The target is an EthD family reductase from the Bacteroidota/Chlorobiota group, possibly a single domain of it: MVKLVAMYKTPSDIEMFEKHYFEKHMPLVDVIPGLIKSEVSKLKVLPGTESEYYMMTEMYYEDMDAFNAAMGSPEGKASARDLANFAKNRVDFFLGKVK

The starting binder is an antibody Fv: VH: DVQLQESGPSLVKPSQTLSLTCSVTGDSHTRVFFSWIRKFPGNRLEYMGFVNQYETPNYNPSLKSRISITRDTSKNQYYLDLNSVTTEDTATYYCANKQLRYWGQGTLVTVSA VL: DIVLTQSPATLSVTPGNSVSLSCRASQSLGNFLHWYQQKSHESPRLLIKYISVRESGIPSRFSGSGSGTDFTLSINSVETEDFGMYFCQQGSTLPYTFGGGTKLEIK

Binder residues carry H: or L: for the heavy or light chain and are numbered sequentially along each; target residues have no prefix. Every structure and change in binding described here is calculated from a predicted interface, not measured.

The site includes a helix bearing F22, M26, D30 and V31, a loop from I32 to L35, and a strand from I36 to V40. Beside these lie the loop residue E62 and a helix bearing D65, A66, A69 and A70. The heavy chain sits mainly over the first helix and the strand, and the light chain over P33, G34, E62 and the second helix.

The first variant, H:F50G/L:Y50W, is predicted to destabilize the complex greatly. In the starting design, which is the incumbent, H:F50 in CDR-H2 rests against D30, and L:Y50 in CDR-L2 against E62 and A66. Glycine removes one ring while tryptophan enlarges the other. The model cannot place this variant reliably, and either mutation could be responsible.

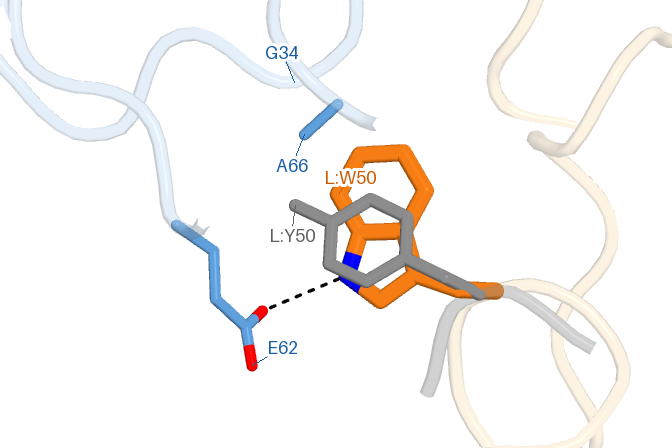
L:Y50W near G34, E62 and A66, with the old side chain gray, the new one orange and target residues blue. Only one of the repeated predictions is pictured each time, with dashes for its possible hydrogen bonds; a bond that most other predictions lack is treated as absent in the text.

With H:R31T/H:F50N/L:F32I, predicted affinity is far lower. The incumbent's H:R31 in CDR-H1 forms a salt bridge with E39, and L:F32 in CDR-L1 covers P33, G34 and A69. The variant gives up that charge and two aromatic rings, and its position on the target is uncertain. Both variants lacking H:F50 fare badly, but neither isolates its role.

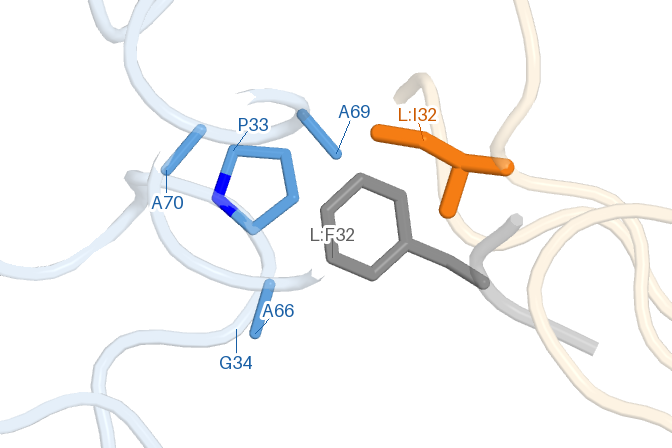
L:F32I near P33, G34, A66, A69 and A70.

H:Y54R makes predicted binding much weaker. The CDR-H2 tyrosine lies on F22, M26 and V40 and hydrogen-bonds to the V40 backbone. No dependable arrangement emerges with arginine, plausibly because this hydrophobic patch offers little to compensate for burying a charge.

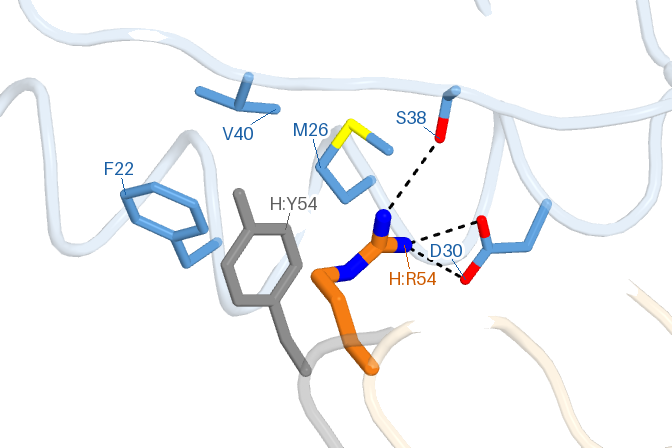
H:Y54R near F22, M26, D30, S38 and V40.

L:G91L, in CDR-L3, is predicted to be deleterious. Glycine and leucine both merely graze P33, so the contacts do not explain the loss. The loop may need glycine's small size or backbone freedom.

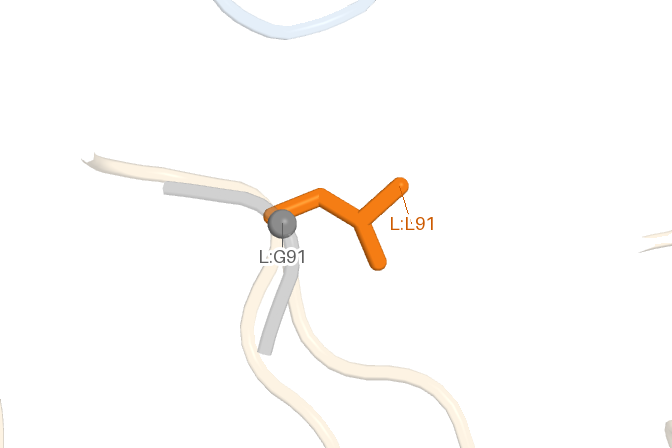
L:G91L, with no target residue near enough to be drawn.

H:R31E/H:Q99H/L:Y50E is less likely to bind, by the model. H:E31 loses the salt bridge to E39, and L:E50 replaces packing on E62 and A66 with a negative charge near D63. H:H99 in CDR-H3 keeps the contact with I36. Elsewhere, H:T30 gains a backbone hydrogen bond to K37, while H:Q53 loses one of its bonds to S38. Adding carboxylates beside acidic residues is a likely cost.

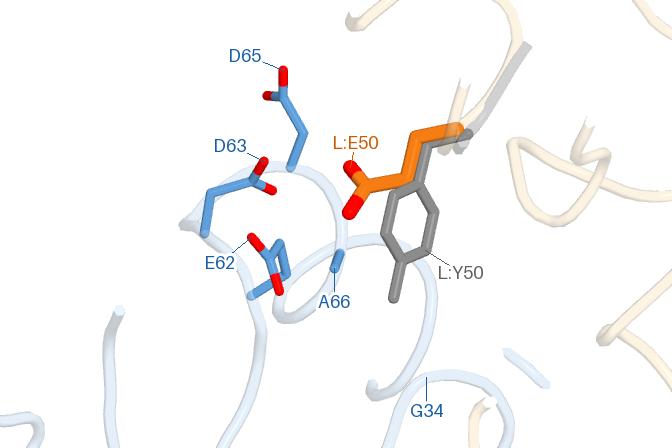
L:Y50E near G34, E62, D63, D65 and A66.

For H:N52K, predicted affinity falls sharply. The CDR-H2 asparagine fits against D30 and hydrogen-bonds to it. Lysine might seem a natural partner for aspartate, yet the model finds no convincing way to seat the variant. The longer side chain probably cannot fit where the short amide does.

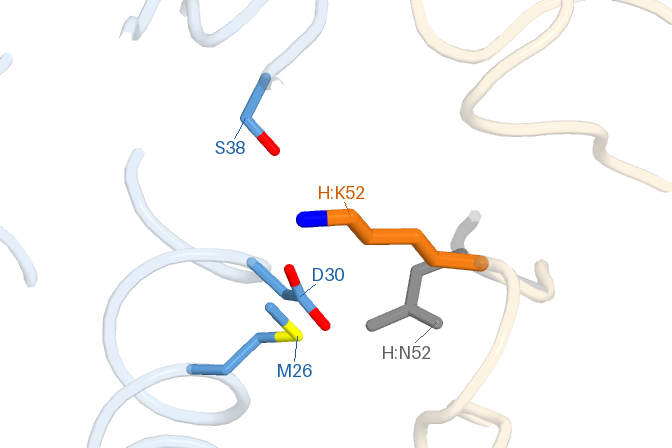
H:N52K near M26, D30 and S38, with the variant laid onto the incumbent's pose.

L:K49R/L:S92F is predicted to be neutral. At framework position L:49, arginine preserves lysine's salt bridge with E62. In CDR-L3, serine only brushes P33 and E75, whereas phenylalanine lies against P33 and S73. The extra contact brings no evident gain, and the starting design remains the incumbent.

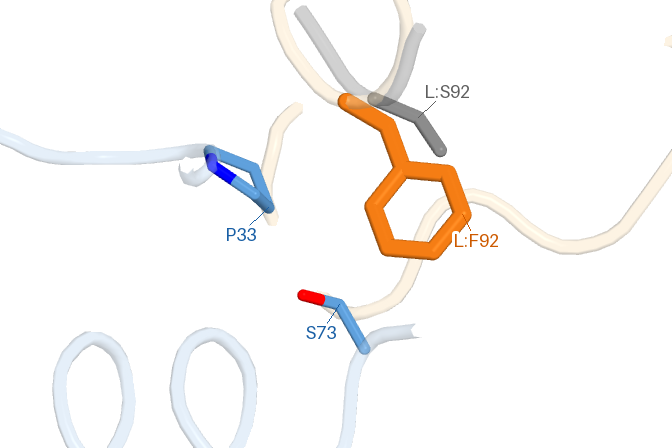
L:S92F near P33 and S73.

L:N31I is predicted to stabilize the complex greatly. The CDR-L1 asparagine only skims D65, A66 and A69, while isoleucine settles onto A66 and A69. Alanine side chains cannot hydrogen-bond to an amide, so a branched hydrocarbon probably suits this helix face better. This variant becomes the incumbent.

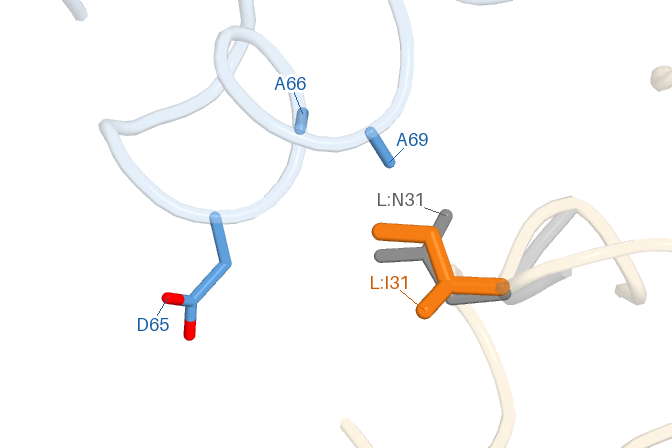
L:N31I near D65, A66 and A69.

With H:Y54L/L:L94V, predicted binding is stronger, and both mutations are carried forward. In the incumbent, H:Y54 contacts M26 and V40. Leucine gives up the hydrogen bond to the V40 backbone but reaches F22 as well. L:V94 in CDR-L3 retains leucine's contact with V31, while H:R31 gains packing on S38 and Y60, and H:F33 on S38. Credit cannot be divided, but the comparison with arginine suggests that nonpolar character matters more at H:54 than hydrogen bonding does.

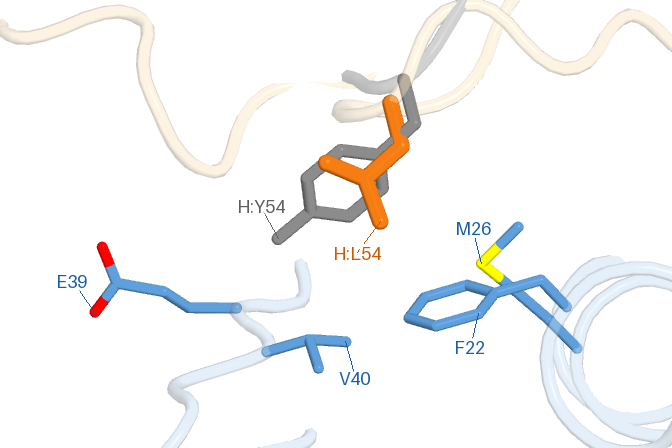
H:Y54L near F22, M26, E39 and V40.

H:R31S/H:V32Y/H:Q99N is predicted to be beneficial and becomes the incumbent. H:S31 loses the E39 salt bridge and the contacts with S38 and Y60, but still lies against K37 and E39 and keeps the backbone-to-backbone hydrogen bond with S38. H:Y32 covers I36 and K37, where valine had only grazed K37. H:N99 draws back from I36, and H:K98 gains a hydrogen bond to the I32 backbone. Better coverage of the strand may outweigh the lost charge pair, although no mutation is tested alone.

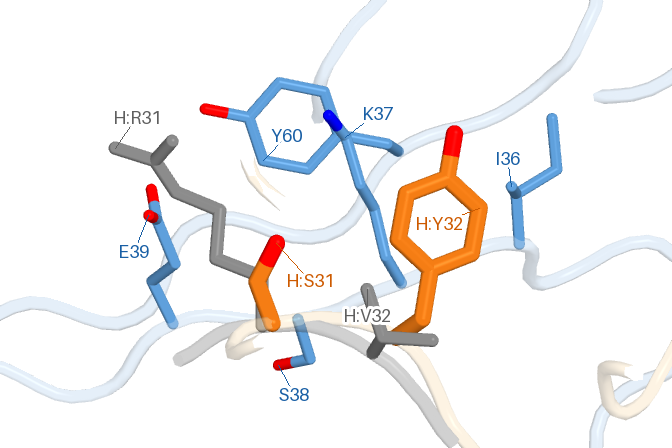
H:R31S/H:V32Y near I36, K37, S38, E39 and Y60.

H:S28D/L:F32N lowers predicted affinity. H:S28 in CDR-H1 has no lasting target contact, and aspartate there brings a like charge near E39. L:F32 spans P33, G34, A69 and A70, of which asparagine retains only P33. H:Y32 also loses its packing on I36, and L:K49 and L:Y50 theirs on E62. A new backbone hydrogen bond from H:F33 to I36 and a salt bridge from H:R101 to E62 apparently fail to compensate.

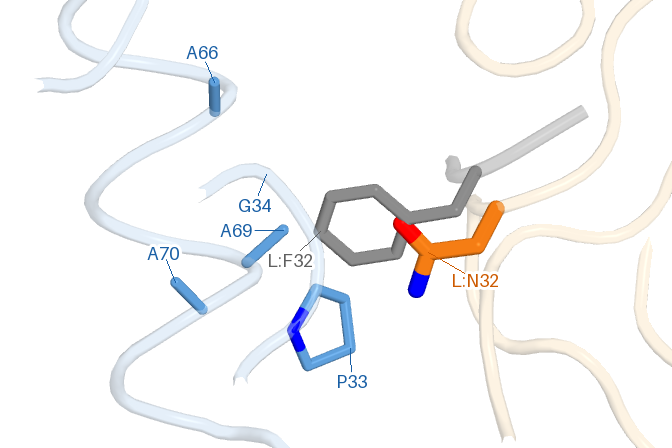
L:F32N near P33, G34, A66, A69 and A70.

L:V94W leaves predicted binding essentially unchanged, and the incumbent stays. Tryptophan contacts V31 just as valine does, and its added bulk finds no further partner. This position seems tolerant of size.

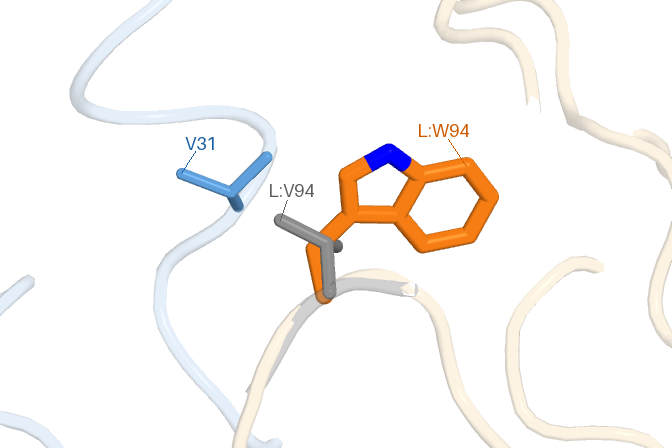
L:V94W near V31.

H:Q53Y/H:K98V is predicted to destabilize the complex. In CDR-H2, tyrosine spreads across S38, E39 and V40 but lacks glutamine's hydrogen bond to the S38 backbone. In CDR-H3, H:K98 donates hydrogen bonds to the backbone of D30, I32 and L35, which valine's side chain cannot do; it only skims L35 and I36. H:Y32 also loses I36, and H:L54 loses V40. Broader packing at H:53 appears to be a poor exchange for these interactions.

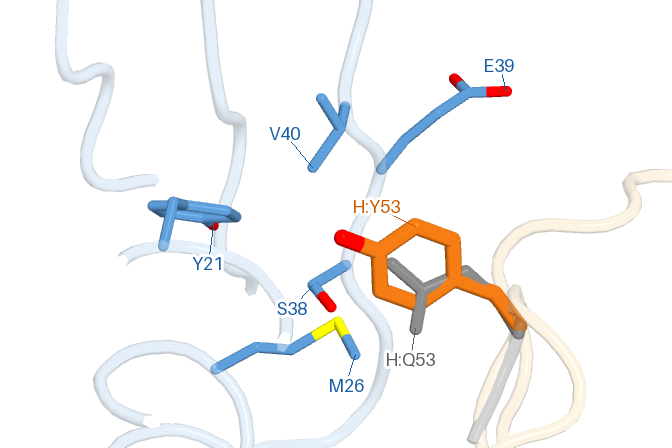
H:Q53Y near Y21, M26, S38, E39 and V40.

H:Y32F/L:V94A is about as likely to bind as the incumbent, by the model, and is not adopted. Phenylalanine keeps the contact with K37 but not I36, and alanine hardly reaches V31. Unless the mutations offset each other, neither the tyrosine hydroxyl nor close packing on V31 contributes much.

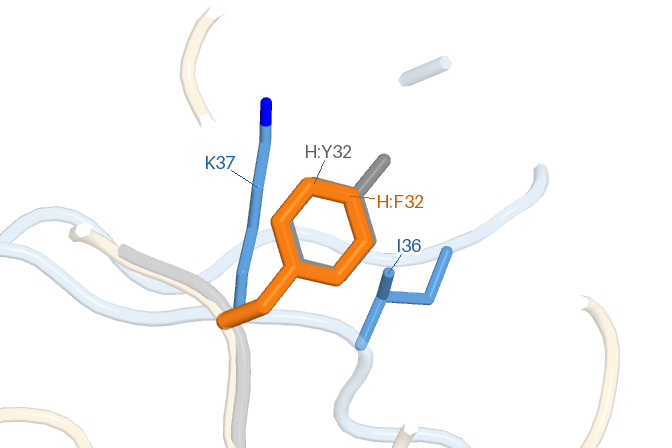
H:Y32F near I36 and K37.

H:S31K/H:T56S is predicted to be neutral, so the incumbent stands. Lysine restores a salt bridge with E39 and keeps the backbone bond with S38, while H:F33 loses its packing on K37. In CDR-H2, threonine and serine alike only brush M26 and D30. The salt bridge may gain little because pairing charges costs them some of their hydration.

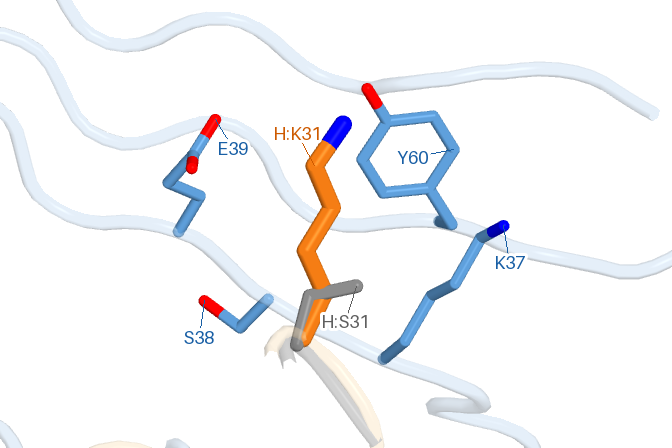
H:S31K near K37, S38, E39 and Y60.

The best design overall is H:R31S/H:V32Y/H:Y54L/H:Q99N/L:N31I/L:L94V. Its interface is modelled with confidence, and its predicted binding is far stronger than that of the starting design.

Its sequence is: VH: DVQLQESGPSLVKPSQTLSLTCSVTGDSHTSYFFSWIRKFPGNRLEYMGFVNQLETPNYNPSLKSRISITRDTSKNQYYLDLNSVTTEDTATYYCANKNLRYWGQGTLVTVSA VL: DIVLTQSPATLSVTPGNSVSLSCRASQSLGIFLHWYQQKSHESPRLLIKYISVRESGIPSRFSGSGSGTDFTLSINSVETEDFGMYFCQQGSTVPYTFGGGTKLEIK

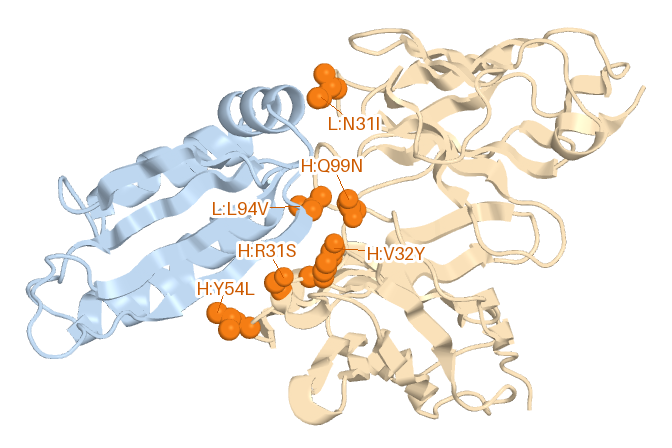
The whole final complex, with the target pale blue, the binder pale orange and side chains that differ from the start as orange spheres.

The predictions favor a binder that covers this target's nonpolar patches and satisfies the polar groups between them. The clearest gain comes from a branched hydrophobic residue at L:31, facing the alanine-rich helix at A69. H:54 suits a hydrophobic residue over F22 and V40, and H:32 accepts an aromatic ring against K37. The rings at H:F33, H:F50, L:F32 and L:Y50 are best retained, although none is tested in isolation.

Among polar contacts, the predictions favor the short amide of H:N52 at D30 and, less directly, H:Q53 and H:K98 as partners for the target's backbone. Either lysine or arginine serves at L:49 opposite E62. A salt bridge from H:31 to E39 appears optional, and L:94 tolerates nonpolar residues of very different sizes. The changes to avoid are arginine at H:54, lysine at H:52, leucine in place of L:G91 and, probably, new acidic side chains near E39 or D63.